Interviewer: How does a small protein grip a surface that mixes acidic side chains, exposed backbone and scattered hydrophobic groups? That is the problem posed by this bacterial ASCH domain-containing protein.

The target sequence is: MNQQTKIEQFWQSYLATLSAGEPSRSLTYVVDQFADTPEAATKVGKLVRDGVKTTTSSLVWGLEEIGEALPAVGQIELIVDGQGEPLCIIEVTDVEIKPFNAVDAQFAFDYGEGDRTLAGWLRDNWDFYARWCIEIGRTPSETMPIAFQRFRVLYP

The starting design, an 85-residue minibinder, is: MDKTFELEAKRRNVIYDVSISREEFDDNRYAIIKFNSRLAGSKYSRPRSIRIPLDDEADDDEFDAIVDAVKDYFRARGFEVDEVE

Here is the predicted structure of the unmutated complex.
Amino acid sequence: MNQQTKIEQFWQSYLATLSAGEPSRSLTYVVDQFADTPEAATKVGKLVRDGVKTTTSSLVWGLEEIGEALPAVGQIELIVDGQGEPLCIIEVTDVEIKPFNAVDAQFAFDYGEGDRTLAGWLRDNWDFYARWCIEIGRTPSETMPIAFQRFRVLYP
Amino acid sequence: MDKTFELEAKRRNVIYDVSISREEFDDNRYAIIKFNSRLAGSKYSRPRSIRIPLDDEADDDEFDAIVDAVKDYFRARGFEVDEVE
């Protein structure tokens, strides 16, 4: 079975769980993965599926550089692993732009990666966003704008 | 399965490889926009797709309108859009 067929079957399985009044066939959805390597995409995607990771973040300057809009609250995403296999379906529930250093311990815990501490989040994401800043010709800053996002698992 | 349109969108060192196809799975028809954003000279790359359901009466004009909307999206953001055969 090819990847497109597996994705479609997974989506149809989700639609089958919806109430009879839902306009299930008219929904547009995005297929995406977490992280930029197959191994990380699988690991992080499973954290999302299992409810361990319920937040994510993005460097606003990076999104601007690549011409990518922030996801909208209510956006539906089918998450795949690093091999393109479906893992779960999520809904974006909150998006806030705040300085890097405005992150709090609850967000870092809900981020679900590493040791789930504020200090760990700050260290790991500083390293990641600083590399992004160099790639796009920006100077890293503790007040650099971050899009802080929350989401929930809809399926399975 | 019978229609696919490919384009490349470039702005500075940002490159998008885009494929727009019409596909059918059982009785469900979709316009599928596959795109991969990358930075020239970098290992950054992010593949994604958008799945747009089509009604039973959707025709080639609807598909062509989606293609035009994708081109307009990139042009509005300052990208240079080129068709790939």

Designer: All the structures and effects on binding here come from prediction, with no laboratory measurement behind them. At the start, the binder's fourth strand pairs with a target strand, binder S49 bonding to target V31 and binder R51 to target Y29. Binder R46 and R48 form salt bridges with target D32 and E68, while binder V14 and Y16 rest against target I66.

Interviewer: The first candidate changes E to S at position 23 and Y to V at position 44. What happens?

Designer: The score is essentially unchanged, so the start remains the running best. Binder E23 only grazes target Q4, whereas serine hydrogen-bonds to Q4 and E8. Binder Y44 brushes target I66 and W132, and valine makes no lasting contact. The effects may cancel, or both may be small.

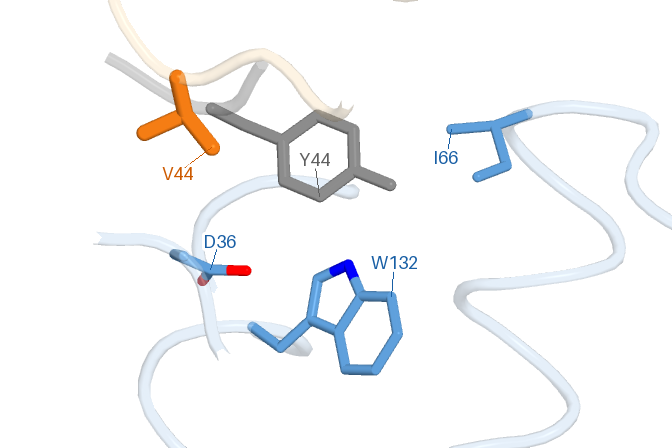
Y to V at binder position 44 beside target D36, I66 and W132, with the old side chain gray, the new one orange and target residues blue. Dashes in these pictures mark polar contacts in a single prediction; the discussion ignores those that don't recur across predictions.

Interviewer: What about R to L at position 11, with F to H at position 25?

Designer: That candidate is a poorer predicted binder. Binder R11 hydrogen-bonds to the backbone of target E64 and E65; leucine's side chain cannot, and it loses steady contact. Histidine lies against target E8 as phenylalanine does. I suspect the missing arginine, though the substitutions are not separated.

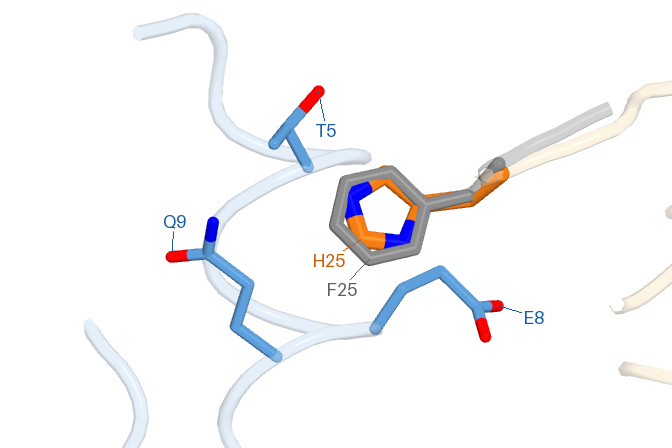
F to H at binder position 25, with target T5, E8 and Q9.

Interviewer: And V to I at position 14, plus Y to F at position 30?

Designer: The modelled interface deteriorates. Isoleucine keeps valine's contact with target I66. Phenylalanine still meets target E8 but lacks the hydroxyl that hydrogen-bonds to it, and binder N28 and P53 lose hold of target R25. The hydroxyl may matter, but either substitution could be responsible.

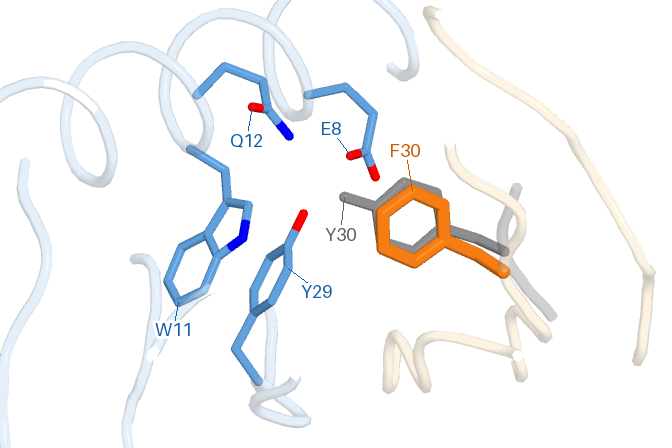
Y to F at binder position 30, with target E8, W11, Q12 and Y29.

Interviewer: How does R to V at position 51 fare?

Designer: It is predicted to bind more tightly and becomes the running best. Valine gives up arginine's hydrogen bond to target Q4 and its contact with V31, but keeps the backbone bond and packing with Y29. Binder I32 now settles against target Q4. Valine branches at its beta carbon and favors strands, so it plausibly steadies the pairing while leaving room for I32.

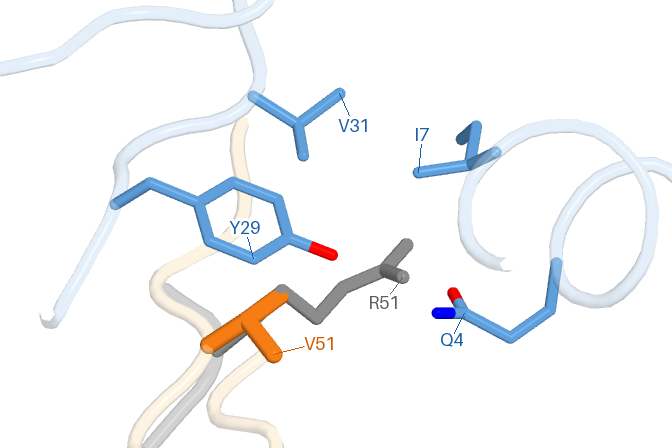
R to V at binder position 51, with target Q4, I7, Y29 and V31.

Interviewer: With V51 in place, take Y to F at position 44 and R to Y at position 46.

Designer: This candidate is inferior by the score. Binder Y44 sits against target W132 in the running best, while phenylalanine only skims D36. Tyrosine at 46 loses the salt bridges to target D32 and E68, and scarcely reaches A35 and D36. Either loss could contribute.

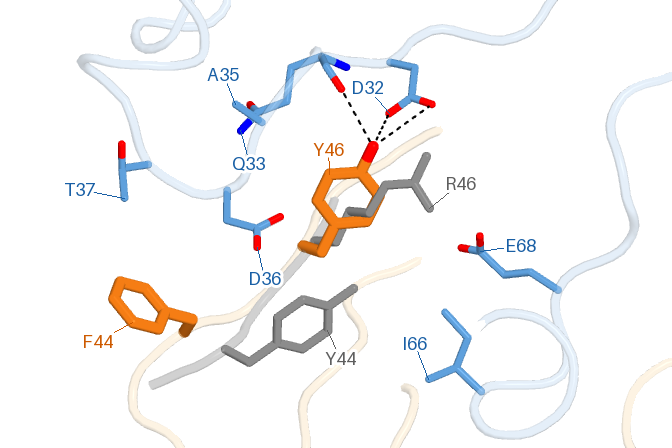
R to Y at binder position 46 and Y to F at 44, with target D32, Q33, A35, D36, T37, I66 and E68.

Interviewer: Suppose R to Y at position 46 comes with S to T at position 49.

Designer: Predicted binding is weaker. The tyrosine trades arginine's salt bridges for contact with target D36. Threonine keeps the backbone bond to target V31 and adds packing there. Neighboring contacts shift, with binder R48 leaving target D32 and meeting V30, but the blame cannot be divided from this pair.

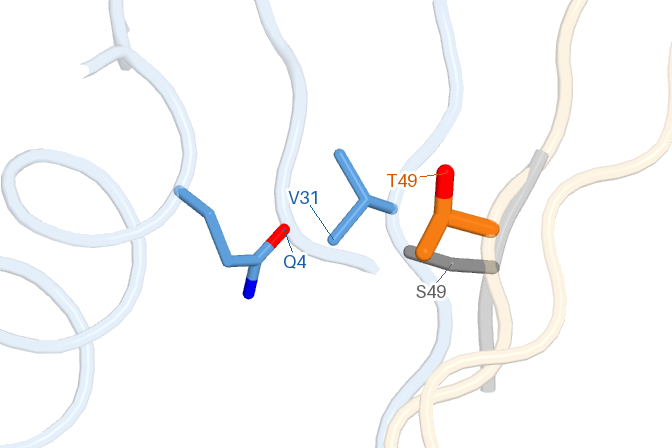
S to T at binder position 49, with target Q4 and V31.

Interviewer: What does R to Y at position 46 do alone?

Designer: It makes a poorer predicted binder. Tyrosine hydrogen-bonds to the backbone of target Q33 and leans on D36, and binder Y16 gains a bond to target E68. Apparently these neutral contacts cannot replace a positive charge bridging the carboxylates of D32 and E68.

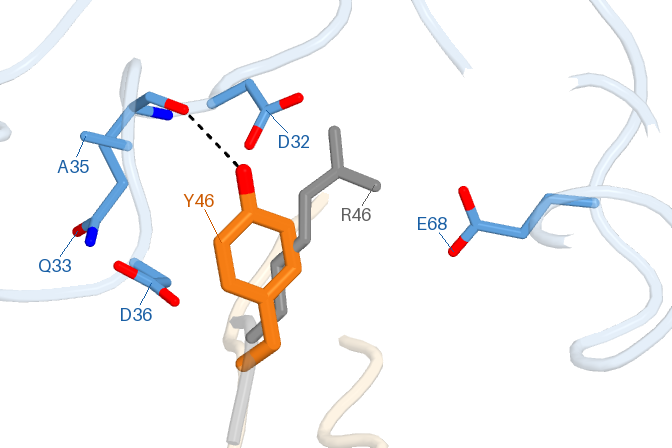
R to Y at binder position 46, with target D32, Q33, A35, D36 and E68.

Interviewer: Next is S to T at position 49, with P to G at position 53.

Designer: The modelled interface deteriorates. Threonine again adds contact with target V31. Binder P53 lies across target R25, S26 and L27, and glycine exchanges that for a backbone bond to L27. Losing proline's ring removes both surface and rigidity, which could be costly, although threonine may be at fault.

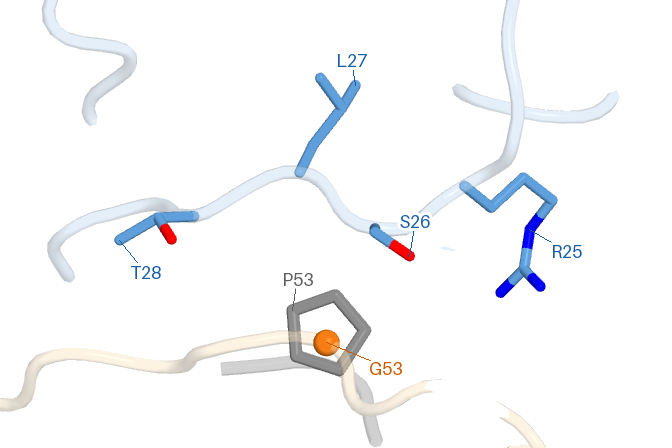
P to G at binder position 53, with target R25, S26, L27 and T28.

Interviewer: And P to G at position 53 combined with R to Y at position 46?

Designer: By the score, it is inferior to the running best. Glycine now hardly touches target L27, and tyrosine rests on target D36 without the salt bridges. Since that tyrosine is unfavorable alone, this says little about glycine.

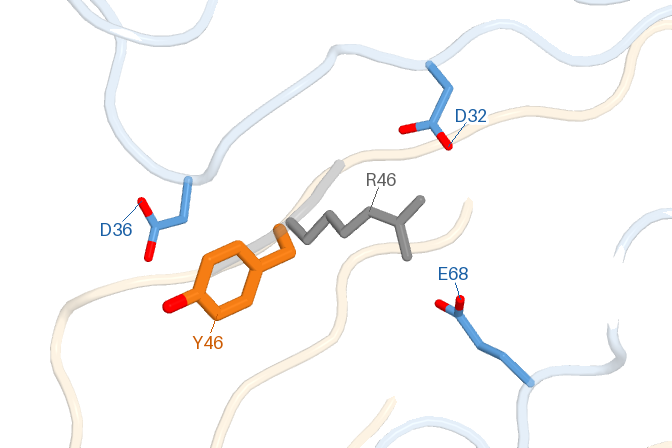
R to Y at binder position 46, with target D32, D36 and E68.

Interviewer: What comes of R to K at position 48?

Designer: Predicted binding stays about level, and the running best keeps arginine. Lysine preserves the salt bridge to target E68, and its packing moves from D32 and E68 to V30 and D32. In this setting, either positive side chain seems to serve.

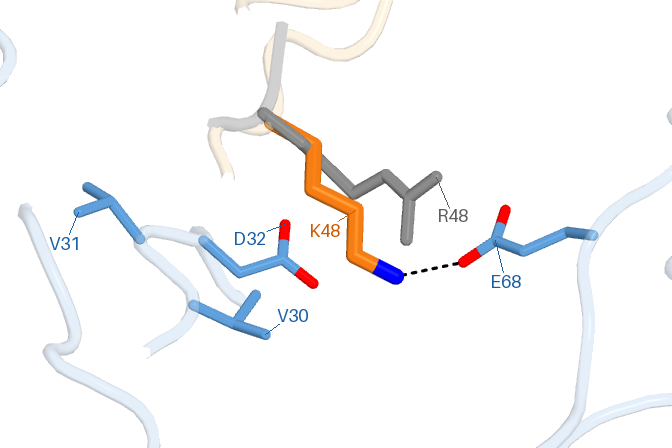
R to K at binder position 48, with target V30, V31, D32 and E68.

Interviewer: Consider R to K at position 12, together with S to P at position 42.

Designer: The modelled interface improves, and both substitutions join V51 in the running best. Direct contacts explain little. Binder R12's salt bridge to target E65 fades to a glancing touch, and position 42 goes from grazing target E135 to grazing D36. Binder R48 also loses its salt bridge to target E68. However, binder K43 gains contact with target W132, and binder R46 with target Q33. Proline may stiffen the loop into a useful shape, but neither substitution can be credited individually.

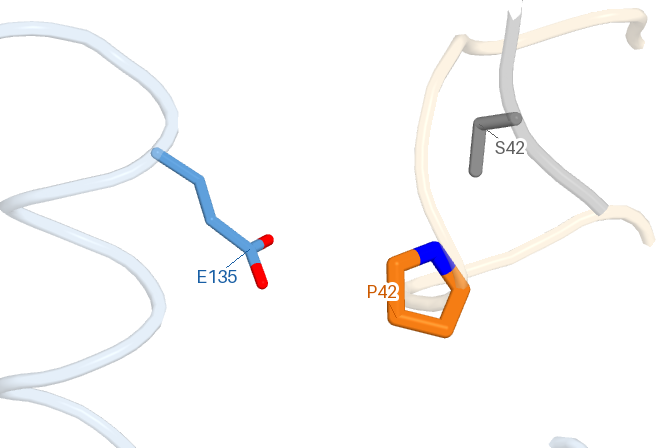
S to P at binder position 42, with target E135 and the old binder laid onto the new pose.

Interviewer: On that background, how about S to T at position 49 by itself?

Designer: It is predicted to bind more weakly. The backbone bond to target V31 persists and threonine adds packing against it, so the contacts show no obvious loss. Perhaps the extra methyl crowds the paired strands.

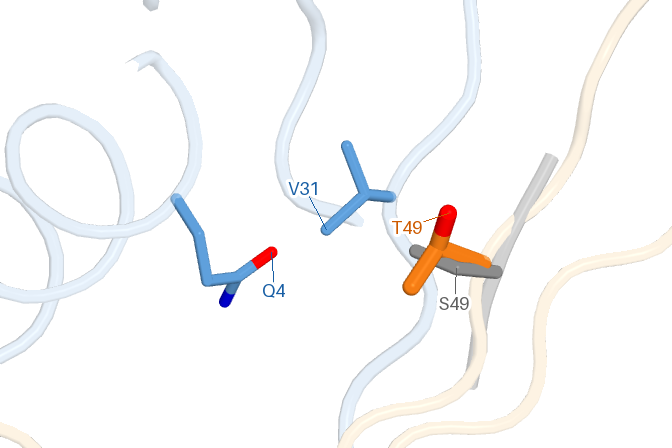
S to T at binder position 49, with target Q4 and V31.

Interviewer: And R to Y at position 46, now that the loop contains P42?

Designer: The result is a poorer predicted binder. Tyrosine lies against target G67 and E68 and bonds to the G67 backbone, replacing arginine's packing with D32 and Q33 and its salt bridges to D32 and E68. Binder R48 also slips off target D32. Wherever the ring settles, it seems unable to make up for the charge.

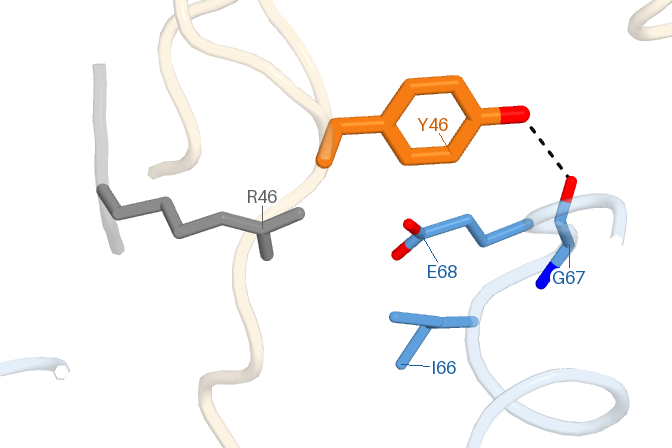
R to Y at binder position 46, with target I66, G67 and E68 and the old binder laid onto the new pose.

Interviewer: What about S to D at position 49?

Designer: That candidate is far inferior by the score. Aspartate retains the backbone bond and presses against target V31, so lost contacts do not explain it. A carboxylate beside a hydrophobic valine probably sheds water without compensation, and aspartate suits strands poorly. Like threonine, it is also larger than serine.

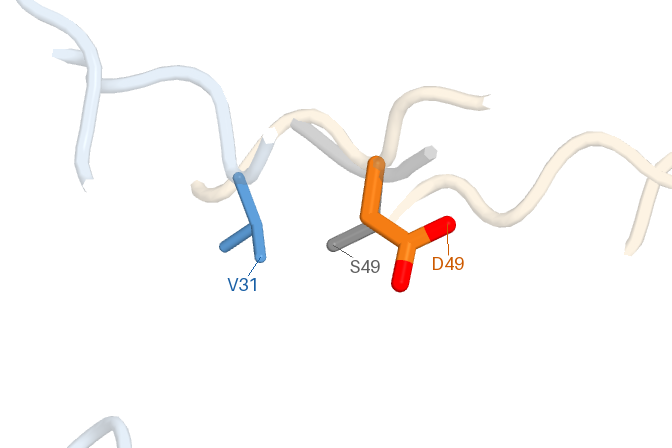
S to D at binder position 49, with target V31.

Interviewer: Now R to K at position 48, with I to V at position 52?

Designer: Binding is expected to weaken. Lysine contacts target V30 and D32 and restores a salt bridge to E68, while either residue at 52 only brushes target T28. These contacts give no clear reason. Lysine's earlier neutrality casts suspicion on valine, but the background has changed since then.

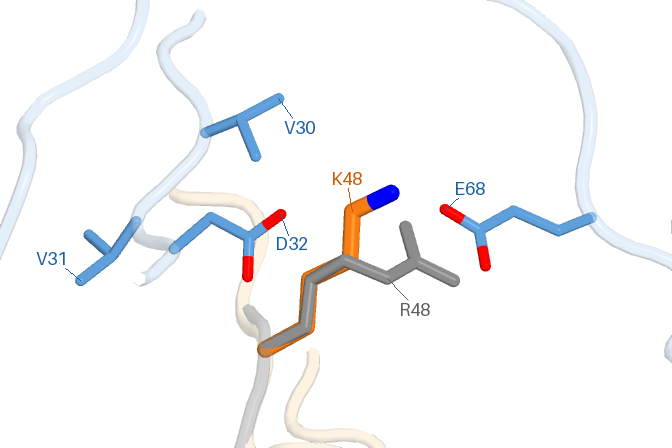
R to K at binder position 48, with target V30, V31, D32 and E68.

Interviewer: And S to T at position 49, with Y to H at position 73?

Designer: The modelled interface deteriorates. Threonine touches target V31 as before. Binder Y73 hydrogen-bonds to the backbone of target G67 and A69, but the shorter histidine reaches only G67. Binder R11 also loses its bond to target E64, and binder I32 its contact with target Q4. Threonine is unfavorable alone, so histidine's share is uncertain.

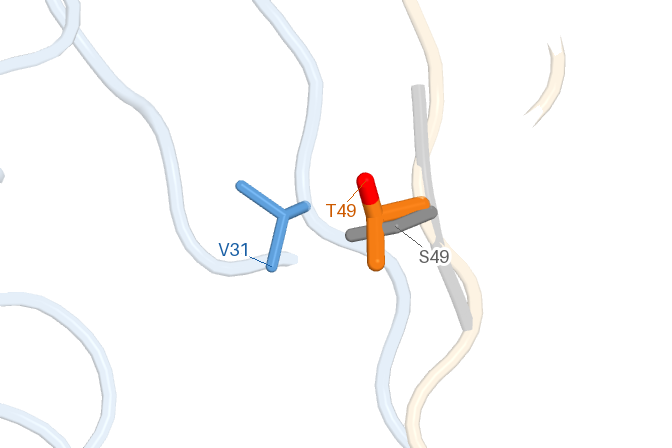
S to T at binder position 49, with target V31.

Interviewer: Which design is best overall?

Designer: The one with R to V at position 51, R to K at position 12 and S to P at position 42. It is a far better predicted binder than the start, and its interface is modelled with confidence.

Its sequence is: MDKTFELEAKRKNVIYDVSISREEFDDNRYAIIKFNSRLAGPKYSRPRSIVIPLDDEADDDEFDAIVDAVKDYFRARGFEVDEVE

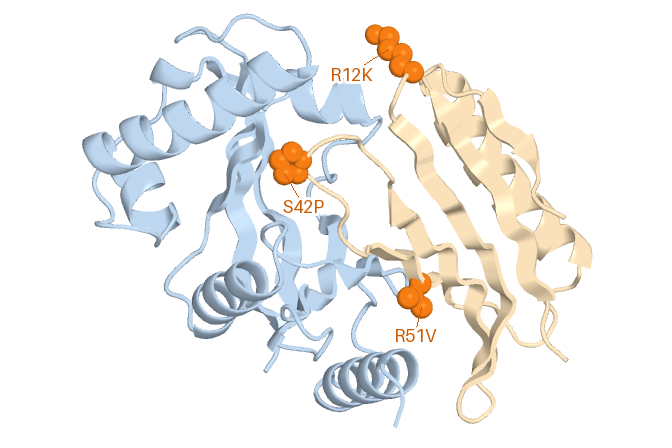
The whole final complex, with the target pale blue, the binder pale orange and side chains that differ from the start as orange spheres.

Interviewer: So what does this target want from a binder?

Designer: The predictions favor a strand paired with target Y29 and V31, carrying a compact hydrophobic valine at binder position 51 and a small, neutral serine at 49. Beside it, they favor arginine at 46 to bridge target D32 and E68. Position 48 accepts arginine or, in one setting, lysine. P42 and K12 are favored as a pair.

Around that core, binder V14 and Y16 cover target I66, binder F25, Y30 and I32 meet the target helix bearing Q4 and E8, and binder P53 rests on target L27. Binder R11 and Y73 offer long hydrogen-bond donors to exposed target backbone. Keeping these is prudent, though none is varied alone.

The predictions argue against tyrosine at 46, threonine at 49 and, most strongly, aspartate at 49. Each makes new contacts yet lowers predicted binding, so charge and fit appear to matter more here than added contact.